The target is valyl-tRNA synthetase from Betaproteobacteria.

Target sequence: MNRAFLLAVTLAVSAPDVMAQEVSEGVKRACRSTADQTARTIAYAKRAKLDPASQVRKVADSWLEGVQTHMLLSASRADHLSEGELAALGYSYCVERRPTNVR

Starting binder: DDEDEAVEDALDSMEEIMSALFELIEEVLDADDDDEEAEEALRRLARALPKIRSGYFQILVDYLSD

Backbone model:
Amino acid sequence: MNRAFLLAVTLAVSAPDVMAQEVSEGVKRACRSTADQTARTIAYAKRAKLDPASQVRKVADSWLEGVQTHMLLSASRADHLSEGELAALGYSYCVERRPTNVR
Amino acid sequence: DDEDEAVEDALDSMEEIMSALFELIEEVLDADDDDEEAEEALRRLARALPKIRSGYFQILVDYLSD
Repeated sequence: MNRAFLLAVTLAVSAPDVMAQEVSEGVKRACRSTADQTARTIAYAKRAKLDPASQVRKVADSWLEGVQTHMLLSASRADHLSEGELAALGYSYCVERRPTNVR
Repeated sequence: DDEDEAVEDALDSMEEIMSALFELIEEVLDADDDDEEAEEALRRLARALPKIRSGYFQILVDYLSD
């Protein structure tokens, strides 16, 4: 990995308690579930030659729907992303965009 | 409290059900059979999973908003 990546990992480790303590367990659960299920759905839809957007079936919630949409767009623009990579970017986007009223 | 624990247990159970449905879909695809039974199984699984997921996320979103 290049030096910029190693520095980013080091800085994240150096301040994880501050960043991690601001993310509630409810946010982690919602983001993990949304990202993992969406990525897994996109993966099987591609294998089955089904439209990924039809299989994701958006959630009636603006925050989590936004995560699903972001992941669908990312998958359509970057065919090389593995299921795990797609889930990771979805999770990060989900946490970044979390609303203030979630416990 | 007991209500929160019951909701979390329900969410956990639904996650297990969805994981099992994902595994079944993937198993059908891994078998790579083109016969009519395989196509029908895939269609049924691909219709069932979104329905369970919709219920799961409705419960999850309501729980997080309390």

Every structure and binding outcome here is a computed prediction, and none has been measured.

Round 1 makes the mutation Y63F in the starting binder, and the modelled interface deteriorates sharply. Y63, late in the binder's second helix, lies against target R103 and hydrogen-bonds to it through the backbone. Phenylalanine lacks only the side-chain hydroxyl, so these contacts do not explain why the variant cannot be placed reliably on the target. The starting binder remains the template, the best design so far, on which the next round builds.

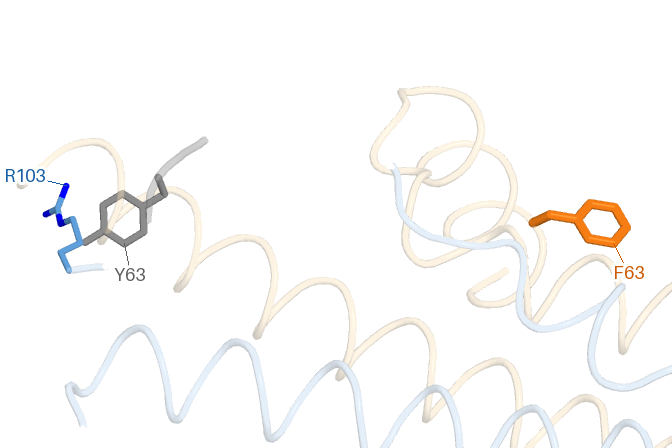
Y63F is overlaid on the template's pose near target R103, with the old side chain gray, the new one orange and the target's residues blue. Each close-up shows one of several predicted models, with close polar atoms joined by dashes; the text goes by what most predictions agree on, which may be fewer bonds.

Round 2 tries F22W, in the first helix, and brings a large deterioration of the modelled interface. Binder F22 nestles among target Q37, R40, T41 and Y44, whereas the tryptophan variant has no dependable pose. The larger ring may fit this surface less well. The template keeps F22.

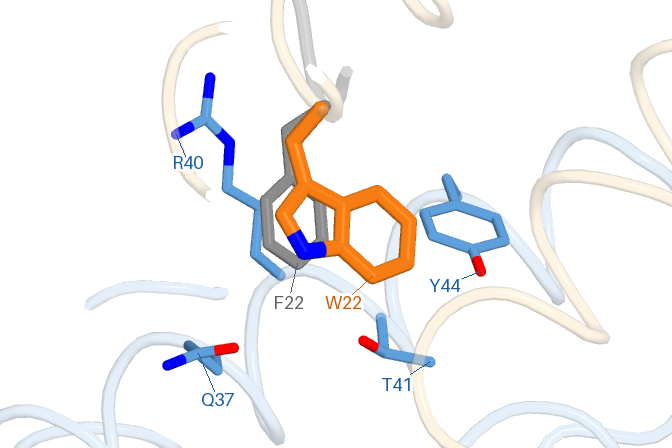
F22W is overlaid on the template's pose among target Q37, R40, T41 and Y44.

In round 3, L11I, L42E and D66K go in together, and the modelled interface deteriorates severely. Binder L11 rests against target R29, while L42 only grazes target A48 and the terminal D66 grazes target R103. The variant's placement is uncertain, and it is dropped. Isoleucine suits a helix less well than leucine, and E42 puts a charge in a hydrophobic position, but no single mutation can be blamed.

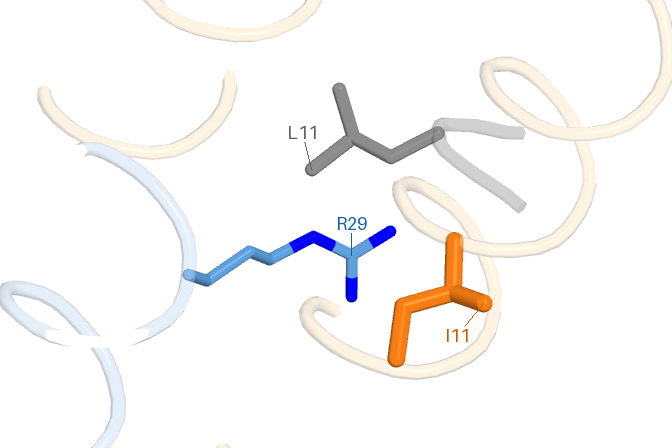
L11I is superimposed on the template's pose beside target R29.

Round 4 combines E26Y, L29E and P50D, and the modelled interface deteriorates. Binder Y26 lies against target R40 and Y44 but gives up the salt bridge that E26 makes with R40. Where L29 touches target Y44, R47 and A48, E29 keeps only Y44. D50 retains proline's contact with target R57 and adds a salt bridge. Elsewhere, binder R53 gains hydrogen bonds, while M18 and F22 lose packing. The new polar contacts seem not to repay the losses along the first helix, and the template stands.

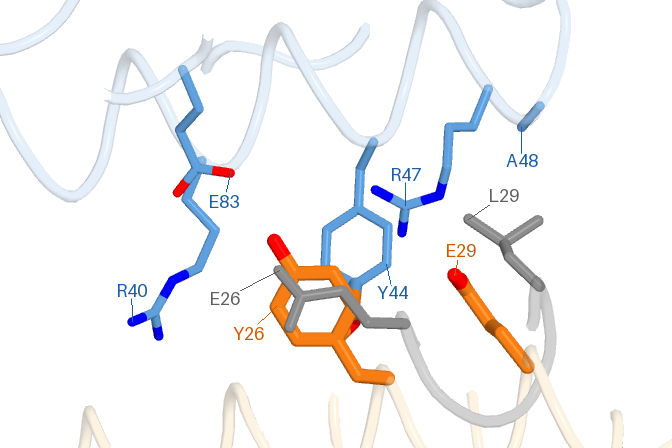
E26Y and L29E appear with target R40, Y44, R47, A48 and E83.

With L11P in round 5, the modelled interface deteriorates greatly. Leucine's contact with target R29 gives way to a complex too uncertain to interpret. Proline has no backbone amide hydrogen to donate and probably disrupts the first helix, so L11 stays.

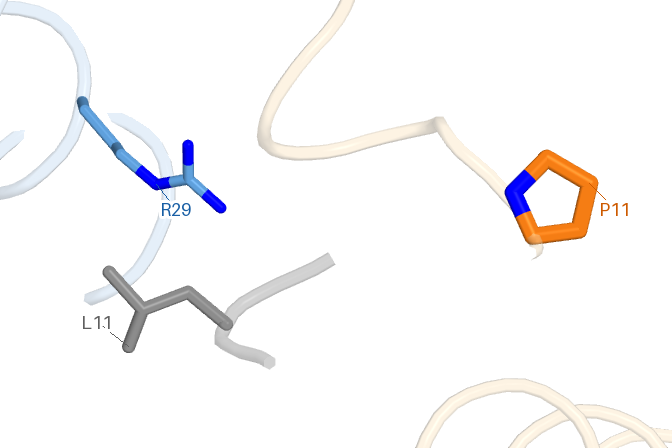
L11P is overlaid on the template's pose next to target R29.

Round 6 introduces D4Y, E8V and A46L, and a steep deterioration of the modelled interface follows. In the template, D4 forms a salt bridge with target R103, E8 brushes target R29, and A46 brushes target Y44 and Q55. No trustworthy pose emerges for the variant, which is discarded. Removing acidic side chains near arginines is a plausible cost, though it cannot be separated from the added bulk at position 46.

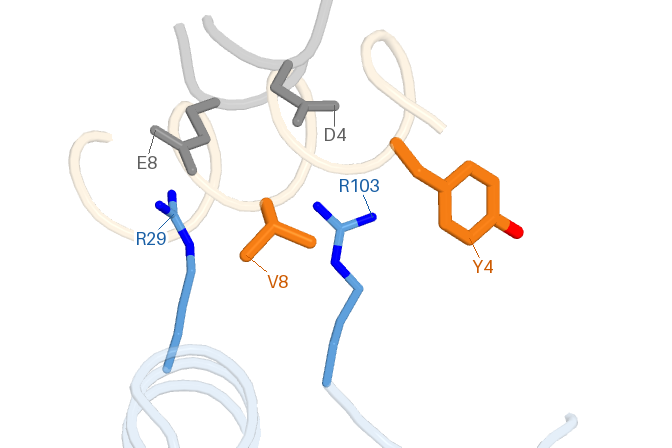
D4Y and E8V are laid onto the template's pose with target R29 and R103.

Round 7 tests L29N alone, and the modelled interface deteriorates markedly. Asparagine hydrogen-bonds to target Y44 but loses leucine's packing against target Y44, R47 and A48. Binder I25 and L49 also lose contact with Y44, and F22 with target Q37, although binder E26 and R53 gain polar contacts. As in round 4, a polar residue here accompanies poorer packing, which suggests that leucine supports a hydrophobic cluster around the target's tyrosine. L29 is retained.

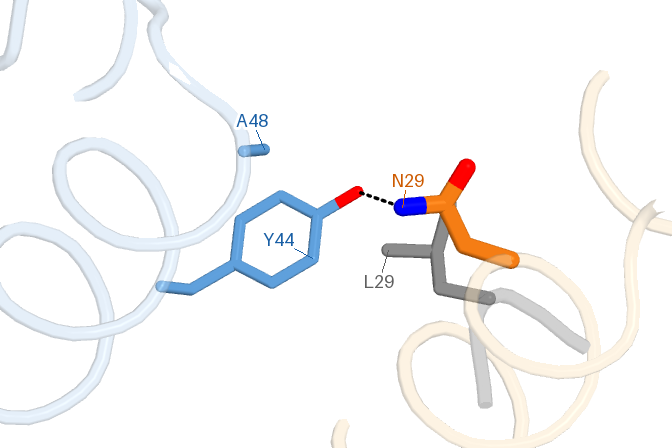
L29N is shown with target Y44 and A48, the old binder laid onto the new pose.

E23M, in round 8, makes the modelled interface deteriorate heavily. Binder E23 has only a glancing contact with target R40, yet the methionine variant finds no reliable position. The contacts do not account for so large an effect, and the mutation is set aside.

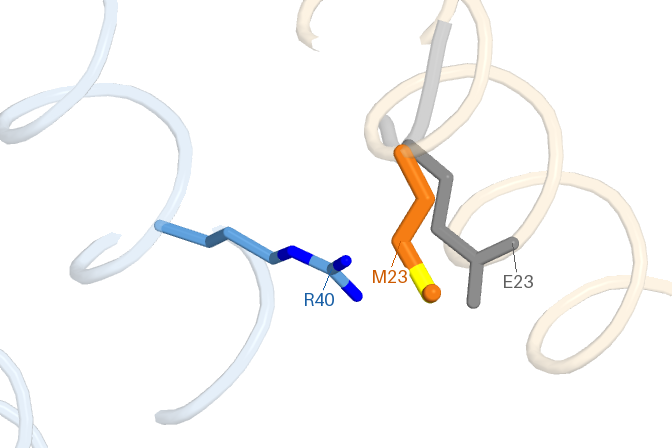
E23M is superimposed on the template's pose near target R40.

Round 9 makes K51I in the second helix, and the modelled interface deteriorates sharply. The lysine scarcely reaches target R57, so lost contact hardly explains the variant's uncertain placement. A hydrophobic, β-branched residue may suit this part of the binder's helix poorly. K51 stays.

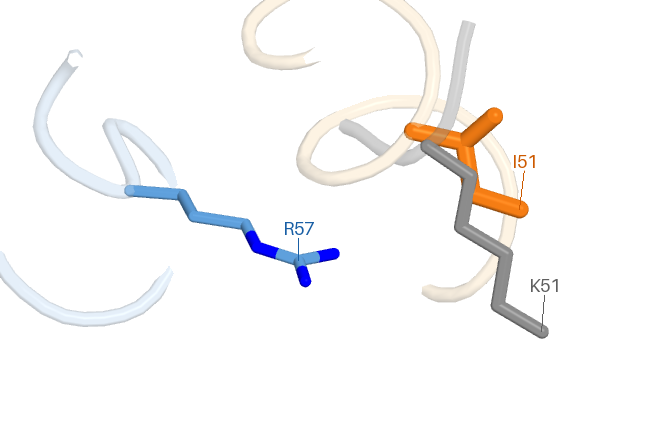
K51I is overlaid on the template's pose beside target R57.

Round 10 tries E23K, with a severe deterioration of the modelled interface. Glutamate's faint contact with target R40 again gives way to an unreliable pose. Since both a neutral and a positive replacement fare badly, the negative charge may matter near this arginine-rich surface even without a salt bridge. The template keeps E23.

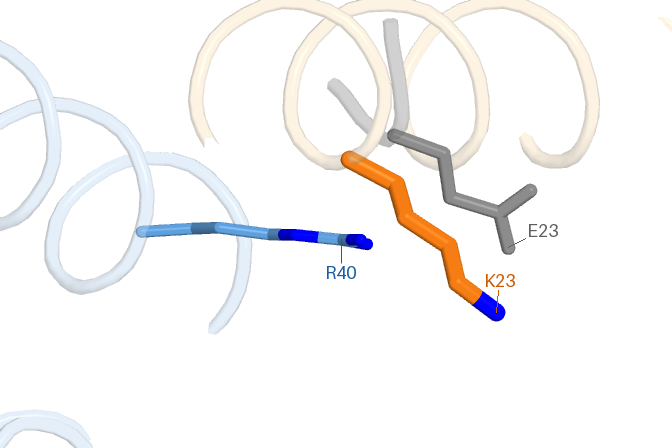
E23K is laid onto the template's pose next to target R40.

In round 11 the mutation is E15H, and the modelled interface deteriorates greatly. Binder E15 forms a salt bridge with target R29, which a mostly neutral histidine is unlikely to reproduce. That may be why the variant cannot be positioned with confidence, and it is not carried forward.

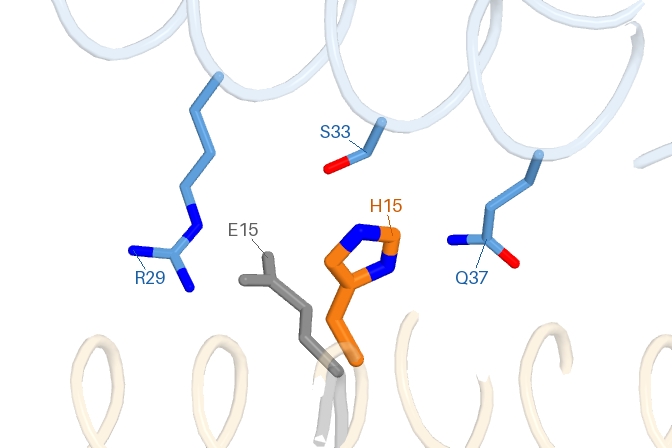
E15H is overlaid on the template's pose with target R29, S33 and Q37.

Round 12 makes F57H in the second helix, and the modelled interface improves. Binder F57 sits against target S33, T34, Q37 and V59. Histidine still touches T34 and V59, reaches target L64, and hydrogen-bonds to S33, T34 and the T34 backbone. A smaller ring with polar nitrogens seems to suit a site where hydroxyl groups adjoin hydrophobic side chains.

Further along the helix, binder A46 and P50 gain contacts with target Q55, and S54 with target R57, while binder Y56 loses its hold on target S33. The F57H variant becomes the template.

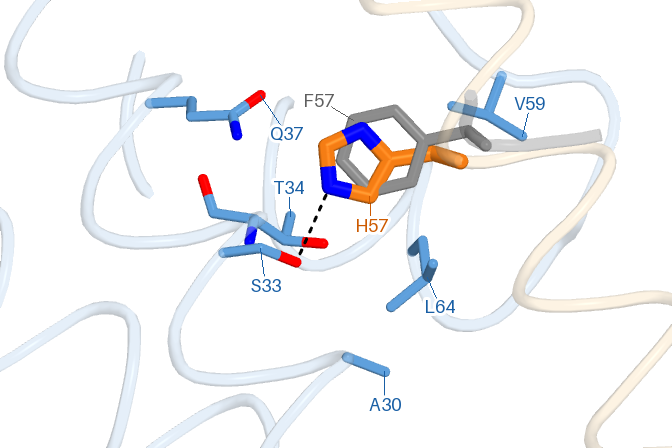
F57H appears among target A30, S33, T34, Q37, V59 and L64.

Round 13 applies E26D to this template, and the modelled interface deteriorates. Aspartate keeps the salt bridge to target R40 and adds one to target R47, and binder Y56 regains contact with target S33. However, binder F22 loses its contact with target T41. The shorter side chain may seat the first helix less favorably, so an added salt bridge is no guarantee of progress. E26 is retained.

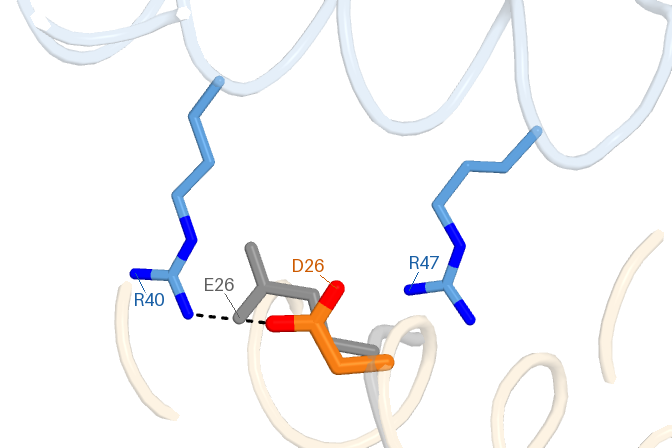
E26D is shown with target R40 and R47.

R47E, S65H and D66S enter the binder together in round 14, and the modelled interface improves. Binder position 47 has no steady contact with the target before or after. Position 65 goes from grazing target N101 and V102 to grazing target D61 and V102, and position 66 stays in faint contact with target R103.

The clearer changes lie elsewhere. Binder L42 settles against target A48, and Y56 recovers its packing and hydrogen bond with target S33. Meanwhile, binder S54 leaves target R57, and H57 loses its hydrogen bonds to S33 and the T34 backbone. The benefit may be indirect and cannot be assigned to any one mutation. All three join the template.

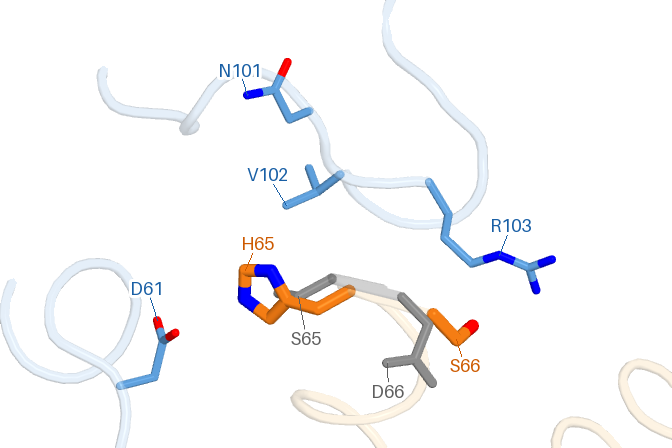
S65H and D66S appear with target D61, N101, V102 and R103.

Round 15 combines F22W, E26D and V61I, and the modelled interface deteriorates steeply. Binder W22 keeps contact with target R40, T41 and Y44 and now hydrogen-bonds to target Q37. D26 again bridges target R40 and R47, and I61 touches target D61 as valine does. Binder L60 gains contact with target R29, but L29 and L42 lose target A48, and L49 loses target Y44. Loosening of this hydrophobic cluster is a likely cost. F22W and E26D each fare poorly alone on earlier templates, while the effect of V61I is unresolved. None is kept.

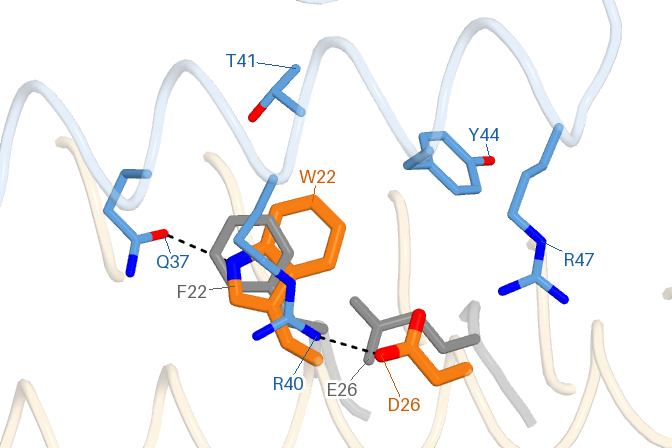
F22W and E26D are shown among target Q37, R40, T41, Y44 and R47.

Round 16 makes the reverse mutation H57F, and the modelled interface deteriorates greatly. In the template, H57 rests against target V59, whereas the restored phenylalanine has no steady contact. The pose shifts, binder L42 leaves target A48, and binder P50 and R53 lose, respectively, their packing against target R57 and the hydrogen bond to its backbone. Histidine is thus favored in both backgrounds even though its hydrogen bonds vary, so its size or polarity may matter more than any particular bond. H57 stays.

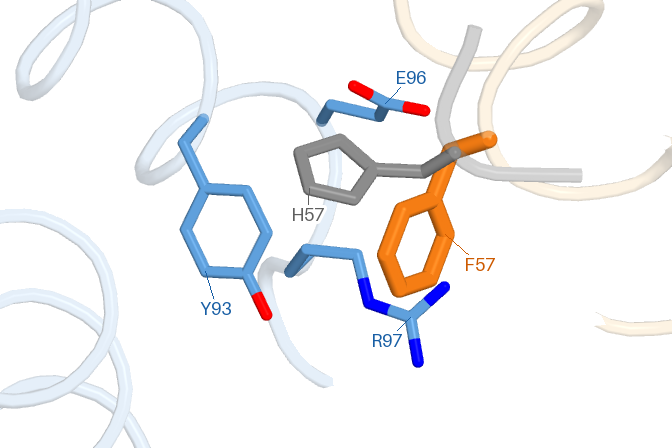
H57F is shown with target Y93, E96 and R97, the old binder laid onto the new pose.

The best design overall is the template from round 14, carrying R47E, F57H, S65H and D66S. Its modelled interface improves on that of the starting binder and is predicted with confidence.

Final binder: DDEDEAVEDALDSMEEIMSALFELIEEVLDADDDDEEAEEALRRLAEALPKIRSGYHQILVDYLHS

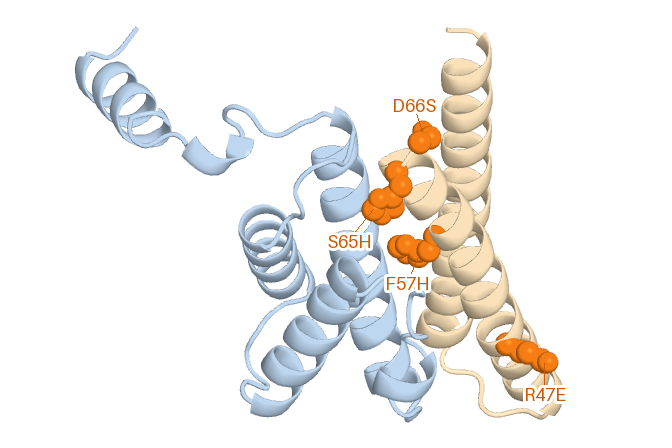
The whole final complex has the target in pale blue and the binder in pale orange, with side chains that differ from the start as orange spheres.

Against this target, the predictions favor a first helix that offers acidic side chains to the target's arginines: D4 to R103, D12 and E15 to R29, E26 to R40, and D30 to R47. Glutamate is preferred over aspartate at position 26. They also favor hydrophobic cover for target Y44 and A48, supplied by binder F22, I25, L29, L42 and L49, with the most direct evidence for phenylalanine at 22 and leucine at 29. Binder L11 and M18 extend the packing to target R29 and Q37.

On the second helix, the clearest predicted preference is for histidine over phenylalanine at 57, beside target V59. Binder R53 hydrogen-bonds to the backbone of target R57, Y56 to target S33, and Y63 and L64 to target R103, although of these only Y63 is probed by mutation. E47, H65 and S66 are supported only as a set.

The predictions argue against proline within the first helix, tryptophan at 22, a polar residue at 29, loss of the acid at 15, and trading hydrophobic packing for extra polar contacts. They also favor keeping binder E23, K51 and the hydroxyl of Y63, which seem to matter more than their starting contacts suggest.